The target is a ChsH2 C-terminal OB-fold domain-containing protein from Actinomycetota.

Target sequence: MTFEMGEETRQVQGMWDISTYNYLINGAGLRLLVDSMKEKKIRGIKCPQCQAVYVPGPTFCRKCYIDIDEVVEVADTGVVMAYTVEMSDVRGNPLDNPRLSAMIKLDGADTWIIGTIAGFDWKDAKVGMKVKTIWVNEPVGSLADIDRFEVIQE

Starting binder sequence: GRAEEFLREALEALREMEESGARKLRFRSPGGGMRLELAETDDPEAREEQLAFFRAQIFRFYRELSQ

A model of the two together, with the target as the first chain:
Amino acid sequence: MTFEMGEETRQVQGMWDISTYNYLINGAGLRLLVDSMKEKKIRGIKCPQCQAVYVPGPTFCRKCYIDIDEVVEVADTGVVMAYTVEMSDVRGNPLDNPRLSAMIKLDGADTWIIGTIAGFDWKDAKVGMKVKTIWVNEPVGSLADIDRFEVIQE
Amino acid sequence: GRAEEFLREALEALREMEESGARKLRFRSPGGGMRLELAETDDPEAREEQLAFFRAQIFRFYRELSQ
């Protein structure tokens, strides 16, 4: 395994696994989110004190230490804040279609969601790419209702 | 083995990234590579989430190599 470090770059092979970020998200916040997905919408909770918009929406603002409950809708478009590209399989063979996973800040949210980006050349991947949610045809109220993200041409 | 070697090298890379404050990371494996790029941020919570995202990717690949 080869490691390279520069002032700005270390490349890591992998893809986003199921997150354990449940610390700030309870069952009610997750239920709000998956219920909104039935409508192909993304909803979160806004803190009235610091104005942070959380997706999924917690019942408590960790910055202000207050209970929160203001439901807001955020866009299903966003910006890539971090990504990984898996260029080889677990045996080390190059993939024909490298897998791109990203942390995405949805427009209007102050938190991040994780998704797969498809439909473009992975060699062009960069932070700051704008993406749009691609929904399954018949959402059922599940995180899987988001099929993928695709890059938006500007 | 191969999985343990990946894990050791990837975690060392993460530690060095955390200590240096680097915002971009490129880590290569023998059969290819993984590219990671993190947005510049002044927010410590956003930085912590970026690093947690990186850790999750490392452990996911480690599990796959271990199968």
């Amino acid at each position: 395994m080869t490691f390279e470090m520069g002032e700005e770059t270390r490349q890591v092979q992998g893809m986003w696994d199921i997150s354990t970020y449940n610390y700030l998200i309870n069952g009610a916040g997750l239920r709000l989110l998956v219920d909104s997905m039935k409508e192909k919408k993304i909803r979160g909770i806004k803190c009235p004190q610091c104005q942070a918009v959380y997706v999924p929406g917690p019942t408590f603002c960790r910055k202000c230490y207050i209970d929160i409950d203001e439901v807001v809708e955020v866009a299903d478009t966003g910006v890539v804040m971090a990504y990984t590209v898996e260029m080889s399989d677990v045996r080390g063979n190059p993939l024909d279609n490298p897998r791109l996973s990203a942390m995405i800040k949805l427009d209007g949210a102050d938190t991040w969601i994780i998704g797969t980006i498809a439909g473009f050349d992975w060699k062009d991947a960069k932070v700051g790419m704008k993406v749009k949610t691609i929904w399954v045809n018949e959402p059922v109220g599940s995180l899987a209702d988001i099929d993928r993200f695709e890059v938006i041409q500007e | 083995g191969r999985a343990e070697e990946f894990l050791r090298e990837a975690l060392e890379a993460l530690r060095e990234m955390e200590e240096s404050g680097a915002r971009k990371l490129r880590f290569r494996s023998p059969g290819g590579g993984m590219r990671l790029e993190l947005a510049e941020t002044d927010d410590p919570e956003a930085r912590e989430e970026q690093l947690a995202f990186f850790r999750a990717q490392i452990f996911r690949f480690y599990r796959e190599l271990s199968q």

All structures and binding outcomes here are computed predictions, and none has been measured.

The binder's Arg35, on its second strand, hydrogen-bonds to the target's Tyr83 and pairs backbones with Val85. What is the predicted verdict on R35Y: tighter, looser or the same binding? Far tighter, and this variant becomes the parent sequence. The binder shifts position, and Tyr35 keeps the backbone pairing while lying against Tyr83 and Val85. An aromatic ring probably covers this largely nonpolar surface better than a flexible, charged chain.

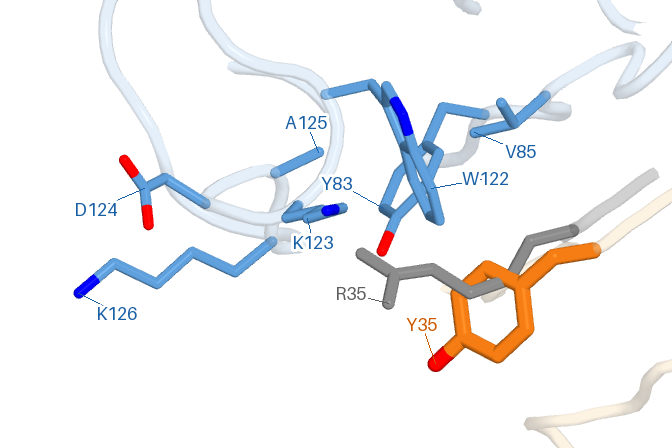
R35Y near the target's Tyr83 and Val85, with the old side chain gray, the new one orange and target residues blue. Only one of the repeated predictions is pictured each time, with dashes for its possible hydrogen bonds; only those that persist from model to model count as bonds in the text.

On the binder's second helix, Ala52 grazes the target's Thr20 and Ala56 grazes Ser19. Is tighter or looser binding predicted after A52G and A56V? Looser. Gly52 makes no lasting contact, and Val56 only brushes the target's Asp17 and Ile114. Both replacements favor a helix less than alanine does, which may explain the loss.

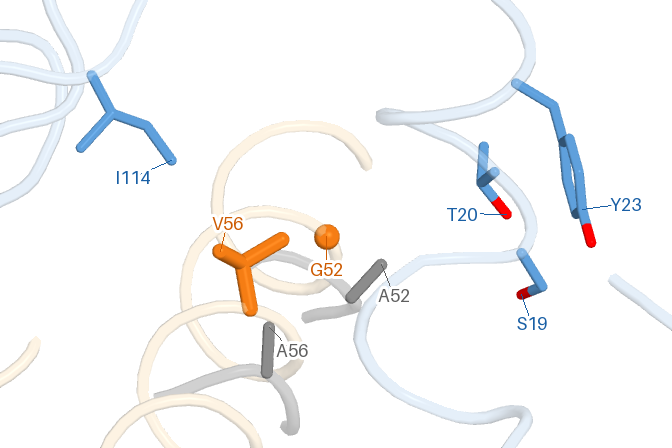
A52G and A56V near the target's Ser19, Thr20 and Ile114.

The binder's Gly33 pairs backbones with the target's Met87, and Leu65, late in the second helix, touches the target's Val90. Are G33D and L65M likely to reinforce the interaction? Yes, likely reinforced, and both are carried forward. Asp33 keeps the pairing, rests against Met87 and adds a backbone hydrogen bond to the target's Ser88, while Met65 still meets Val90. A better-secured strand is plausible, though either mutation could be responsible.

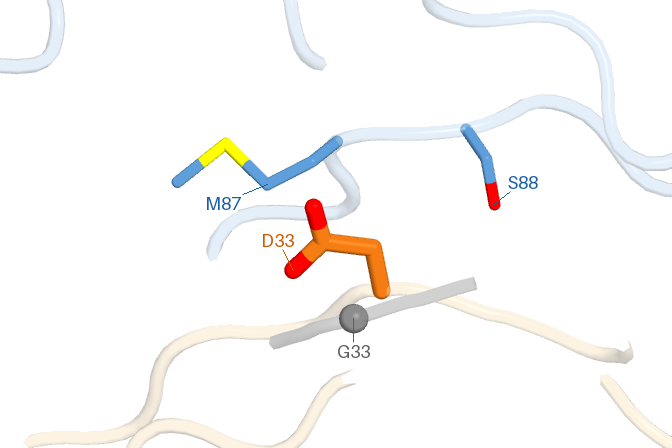
G33D beside the target's Met87 and Ser88.

The binder's Phe53, on the second helix, nestles among the target's Ala82, Tyr83, Thr84, Ser101, Ala102, Met103 and Ile114. True or false: the F53D variant and the parent sequence are predicted to bind about equally? False; the variant fares far worse. It has no reliably predicted placement on the target, probably because a small, charged side chain cannot fill this mostly hydrophobic pocket and is costly to bury.

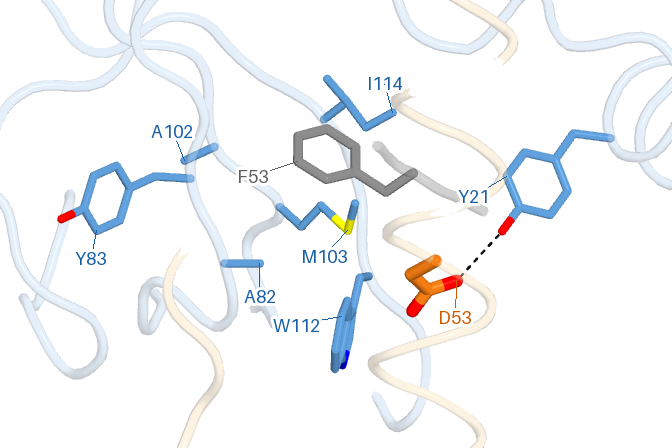
F53D among the target's Ala82, Tyr83, Met103 and Ile114.

The binder's Asp33 contacts the target's Met87 and, through its backbone, Ser88. How does D33Y stack up against the parent sequence on predicted binding? Behind it. Tyr33 holds on to Met87 but loses the Ser88 bond, although the binder's Pro30 forms one. The binder's Arg2 also loses its hydrogen bond to the target's Val90, so the bulky ring may disturb its surroundings.

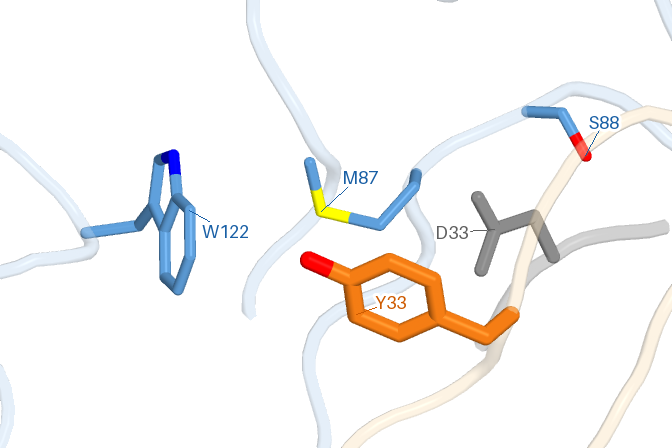
D33Y near the target's Met87, Ser88 and Trp122.

The binder's strand residue Glu37 pairs backbones with the target's Tyr83, also hydrogen-bonds to it through its side chain, and touches Tyr83 and Val127. Does E37G leave predicted binding tighter, looser or the same? About the same, so the parent sequence stays. Gly37 keeps only the backbone pairing, suggesting that the side chain is dispensable, though a new hydrogen bond from the binder's Gln57 to the target's Thr84 may compensate.

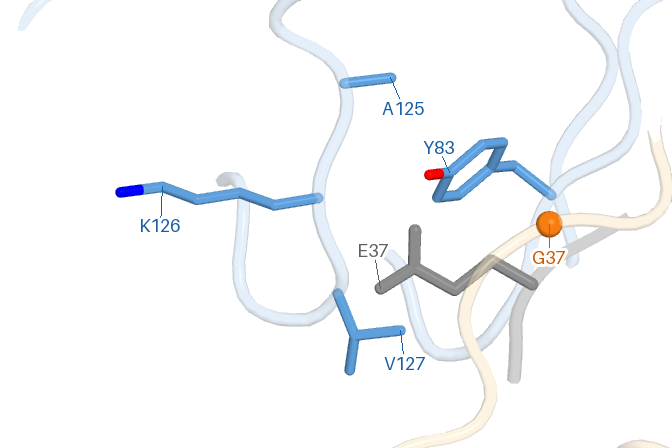
E37G beside the target's Tyr83 and Val127.

The binder's strand residue Met34 skims the target from Thr84 to Met87, while Phe53 fills the pocket by Met103 and Ile114. Should we expect tighter or looser binding after M34D and F53V? Far looser. No dependable bound arrangement emerges. Valine is hydrophobic but probably too small for the pocket, and the new charge at position 34 may also contribute.

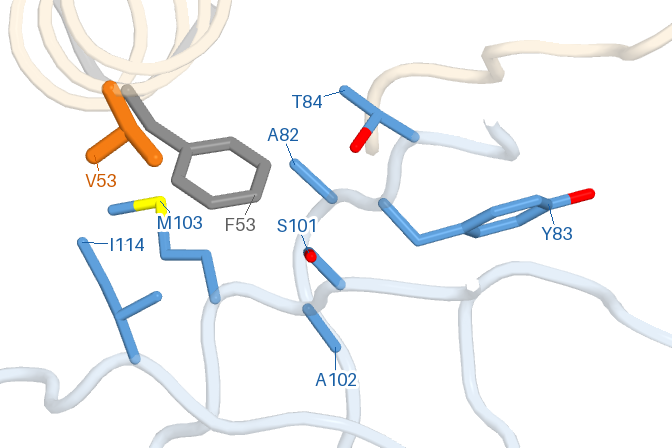
F53V, with the variant laid onto the parent sequence's pose, near the target's Ala82, Met103 and Ile114.

The binder's Leu38, on the second strand, lightly brushes the target's Met81, Ala82 and Val127. Is L38Q likely to strengthen the interaction? Yes, it is predicted to, and the mutation is kept. Gln38 brushes the same residues, so its own contacts do not explain the gain. Elsewhere, the binder's Met34 settles against the target's Thr84, and the binder's Arg63 forms a salt bridge with the target's Asp17.

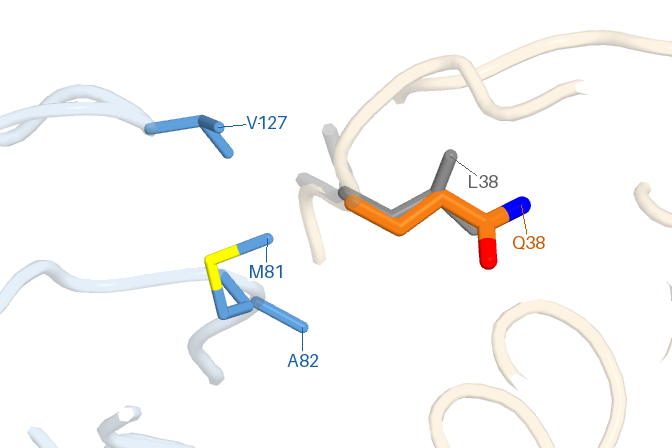
L38Q near the target's Met81, Ala82 and Val127.

The binder's Phe53 spans its pocket from the target's Ala82 and Thr84 to Met103 and Ile114. Is it true that F53T and the parent sequence have about equal predicted affinity? No; the variant's is far lower. The binder moves, and Thr53 reaches only Met103 and Ile114. Its short, partly polar side chain presumably leaves much of the pocket empty.

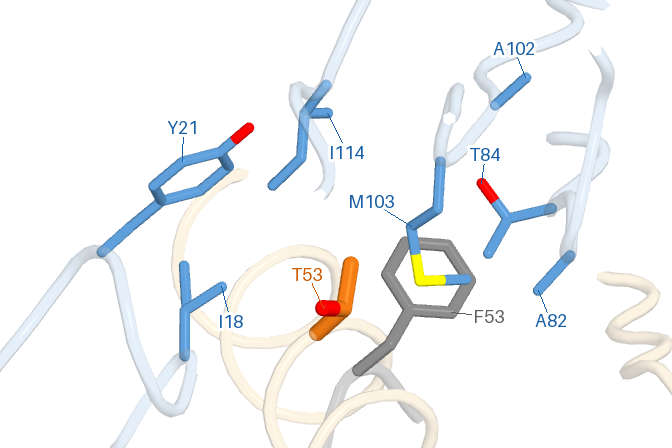
F53T among the target's Ala82, Thr84, Met103 and Ile114.

Gly32, early in the binder's second strand, makes only glancing contact with the target's Ser88. Where does G32I stand against the parent sequence on predicted binding? Ahead of it, and it becomes the new parent sequence. Ile32 also just grazes Ser88, but the binder's Gly31 gains a backbone hydrogen bond to that residue. Isoleucine favors strands and may steady this stretch of backbone.

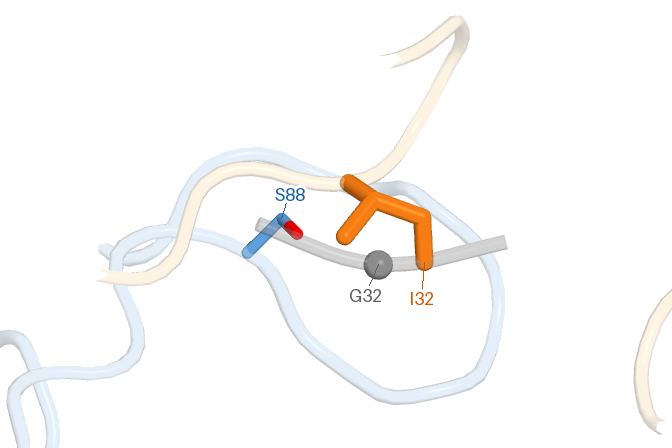
G32I beside the target's Ser88.

The binder's Asp33 meets the target's Met87 and Ser88, and its Tyr35 covers the target's Tyr83 and Val85. What is the computed verdict on D33I with Y35H: tighter, looser or unchanged? Far looser. Ile33 retains the aspartate's contacts, while His35 keeps its backbone pairing and touches Tyr83 but no longer covers Val85. That points toward the smaller, more polar ring, although the two effects cannot be separated.

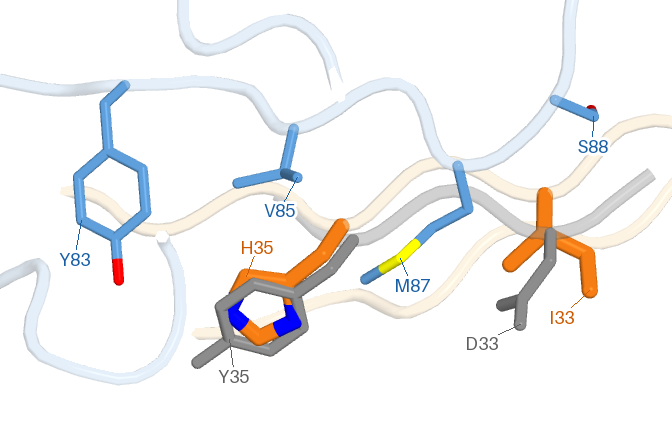
D33I and Y35H along the target's Tyr83, Val85, Met87 and Ser88.

The binder's Phe53 now also touches the target's Trp112, and Phe61, farther along the helix, lies against the target's Glu86, Asp89 and Val90. Is binding predicted to tighten or loosen after F53E and F61M? It loosens greatly, and the variant cannot be placed on the target with confidence. Glutamate probably suits the hydrophobic pocket as poorly as aspartate, leaving the part played by Met61 unknown.

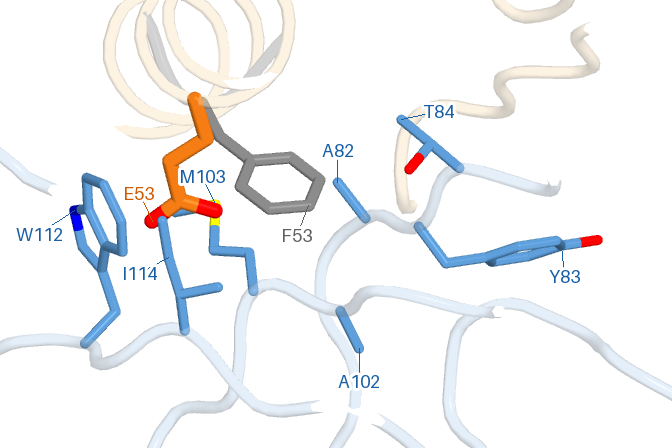
F53E, with the variant laid onto the parent sequence's pose, near the target's Met103, Trp112 and Ile114.

The binder's Glu37 contacts the target's Tyr83 and Val127, while its Phe61 rests on the target's Glu86, Asp89 and Val90. Are E37L and F61Q likely to reinforce the interaction? No, likely undermined, and severely. The binder shifts, with Leu37 still paired with and touching Tyr83, and Gln61 scarcely reaching the ring's former partners. Since position 37 tolerates glycine, losing Phe61 is the likelier cause, though this is unproven.

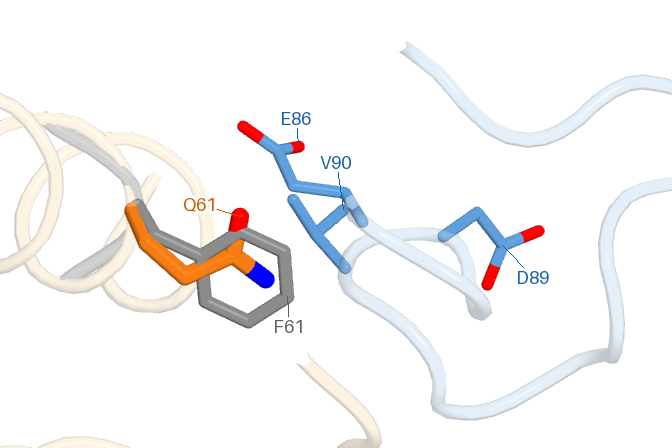
F61Q, with the parent binder laid onto the new pose, beside the target's Glu86, Asp89 and Val90.

On the binder's second helix, Gln50 touches the target's Ala82 and Met103, and Phe59 has no consistent target contact. True or false: Q50E with F59H is predicted to bind about as well as the parent sequence? False; the predicted binding is far weaker. Glu50 keeps the same neighbors and His59 stays clear of the target, so contacts explain little. A charge beside nonpolar residues may be costly, or Phe59 may support the binder's own fold.

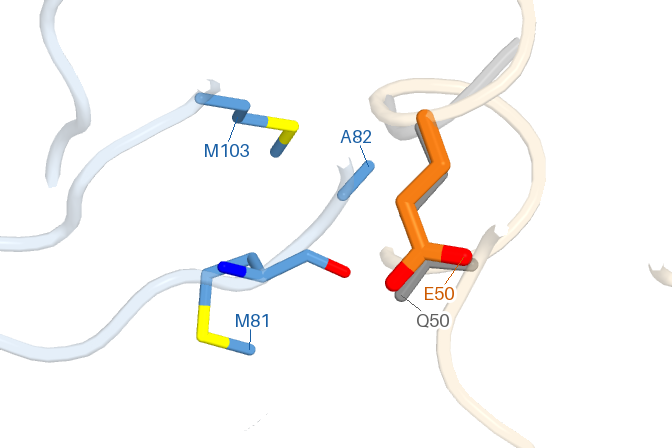
Q50E near the target's Met81, Ala82 and Met103.

The binder's Phe61 and Met65 both lean on the target's Val90, with Phe61 also meeting Glu86 and Asp89. How does F61K with M65V compare with the parent sequence on predicted binding? It falls behind. Lys61 trades the ring's packing for a hydrogen bond to the backbone of the target's Ser88, and Val65 hardly reaches Val90. The new bond apparently cannot replace the lost nonpolar cover.

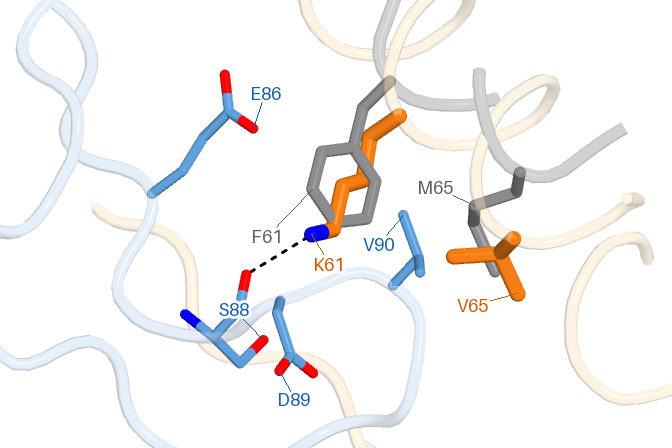
F61K and M65V near the target's Glu86, Ser88, Asp89 and Val90.

The binder's Gln50 and Phe53 both touch the target's Ala82 and Met103, with the ring extending to Ile114. What is the expected verdict on Q50E with F53N: tighter, looser or the same binding? Far looser. The prediction settles on no trustworthy complex. Asparagine is uncharged but probably too small and polar for the pocket, and Glu50 may add to the cost.

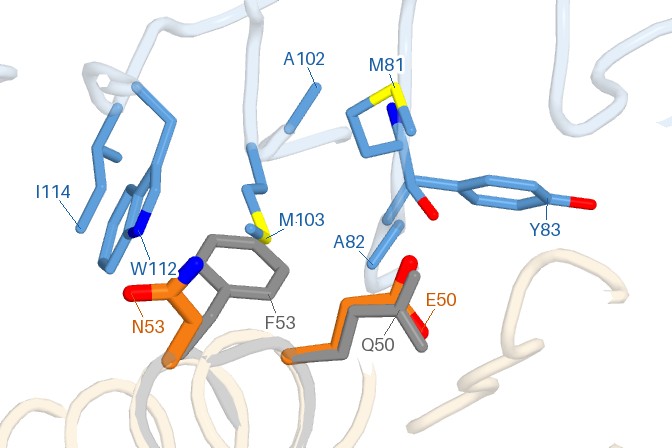
Q50E and F53N, with the variant laid onto the parent sequence's pose, near the target's Ala82, Met103 and Ile114.

The binder's Ala46, on the second helix, has no lasting target contact, and Gln50 sits against the target's Ala82 and Met103. Is tighter or looser binding predicted after A46L and Q50M? Tighter, and both are kept. Leu46 reaches the target's Met81 and Trp112, while Met50 offers Ala82 and Met103 a nonpolar partner. Together they probably extend the hydrophobic contact beside the binder's Phe53.

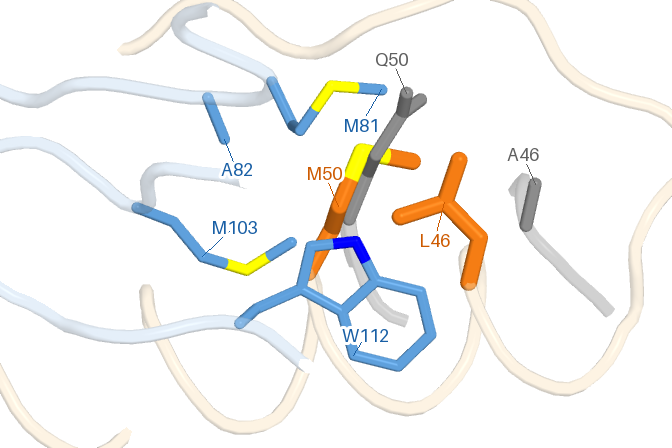
A46L and Q50M against the target's Met81, Ala82, Met103 and Trp112.

Which design comes out best overall? This last variant, which carries G32I, G33D, R35Y, L38Q, A46L, Q50M and L65M and is predicted to bind far better than the starting design.

Final binder sequence: GRAEEFLREALEALREMEESGARKLRFRSPGIDMYLEQAETDDPELREEMLAFFRAQIFRFYREMSQ

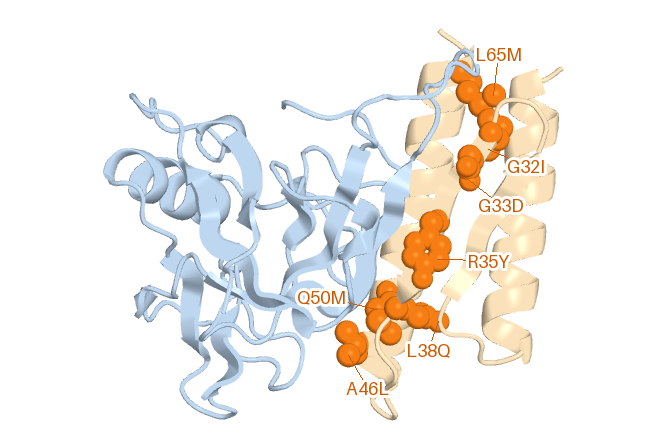
The final complex, with the target pale blue, the binder pale orange and side chains that differ from the start shown as orange spheres.

What does this target want from a binder? The predictions favor a strand that pairs backbones with the target's Met81, Tyr83, Val85 and Met87, using binder positions 39, 37, 35 and 33. Along it, they favor Tyr35 covering the target's Tyr83 and Val85, aspartate over tyrosine at 33, isoleucine over glycine at 32 and glutamine over leucine at 38. The side chain at 37 appears optional.

On the binder's helix, they favor Phe53 in the pocket by the target's Ala82, Met103 and Ile114, nonpolar residues at 46 and 50 beside it, and Phe61 and Met65 over the target's Val90. Above all, they argue against small, polar or charged replacements for Phe53. With less certainty, because these mutations come in pairs, they also disfavor glutamate at 50, histidine at 35 or 59, polar residues at 61, and replacing the alanines at 52 and 56 with residues less suited to a helix.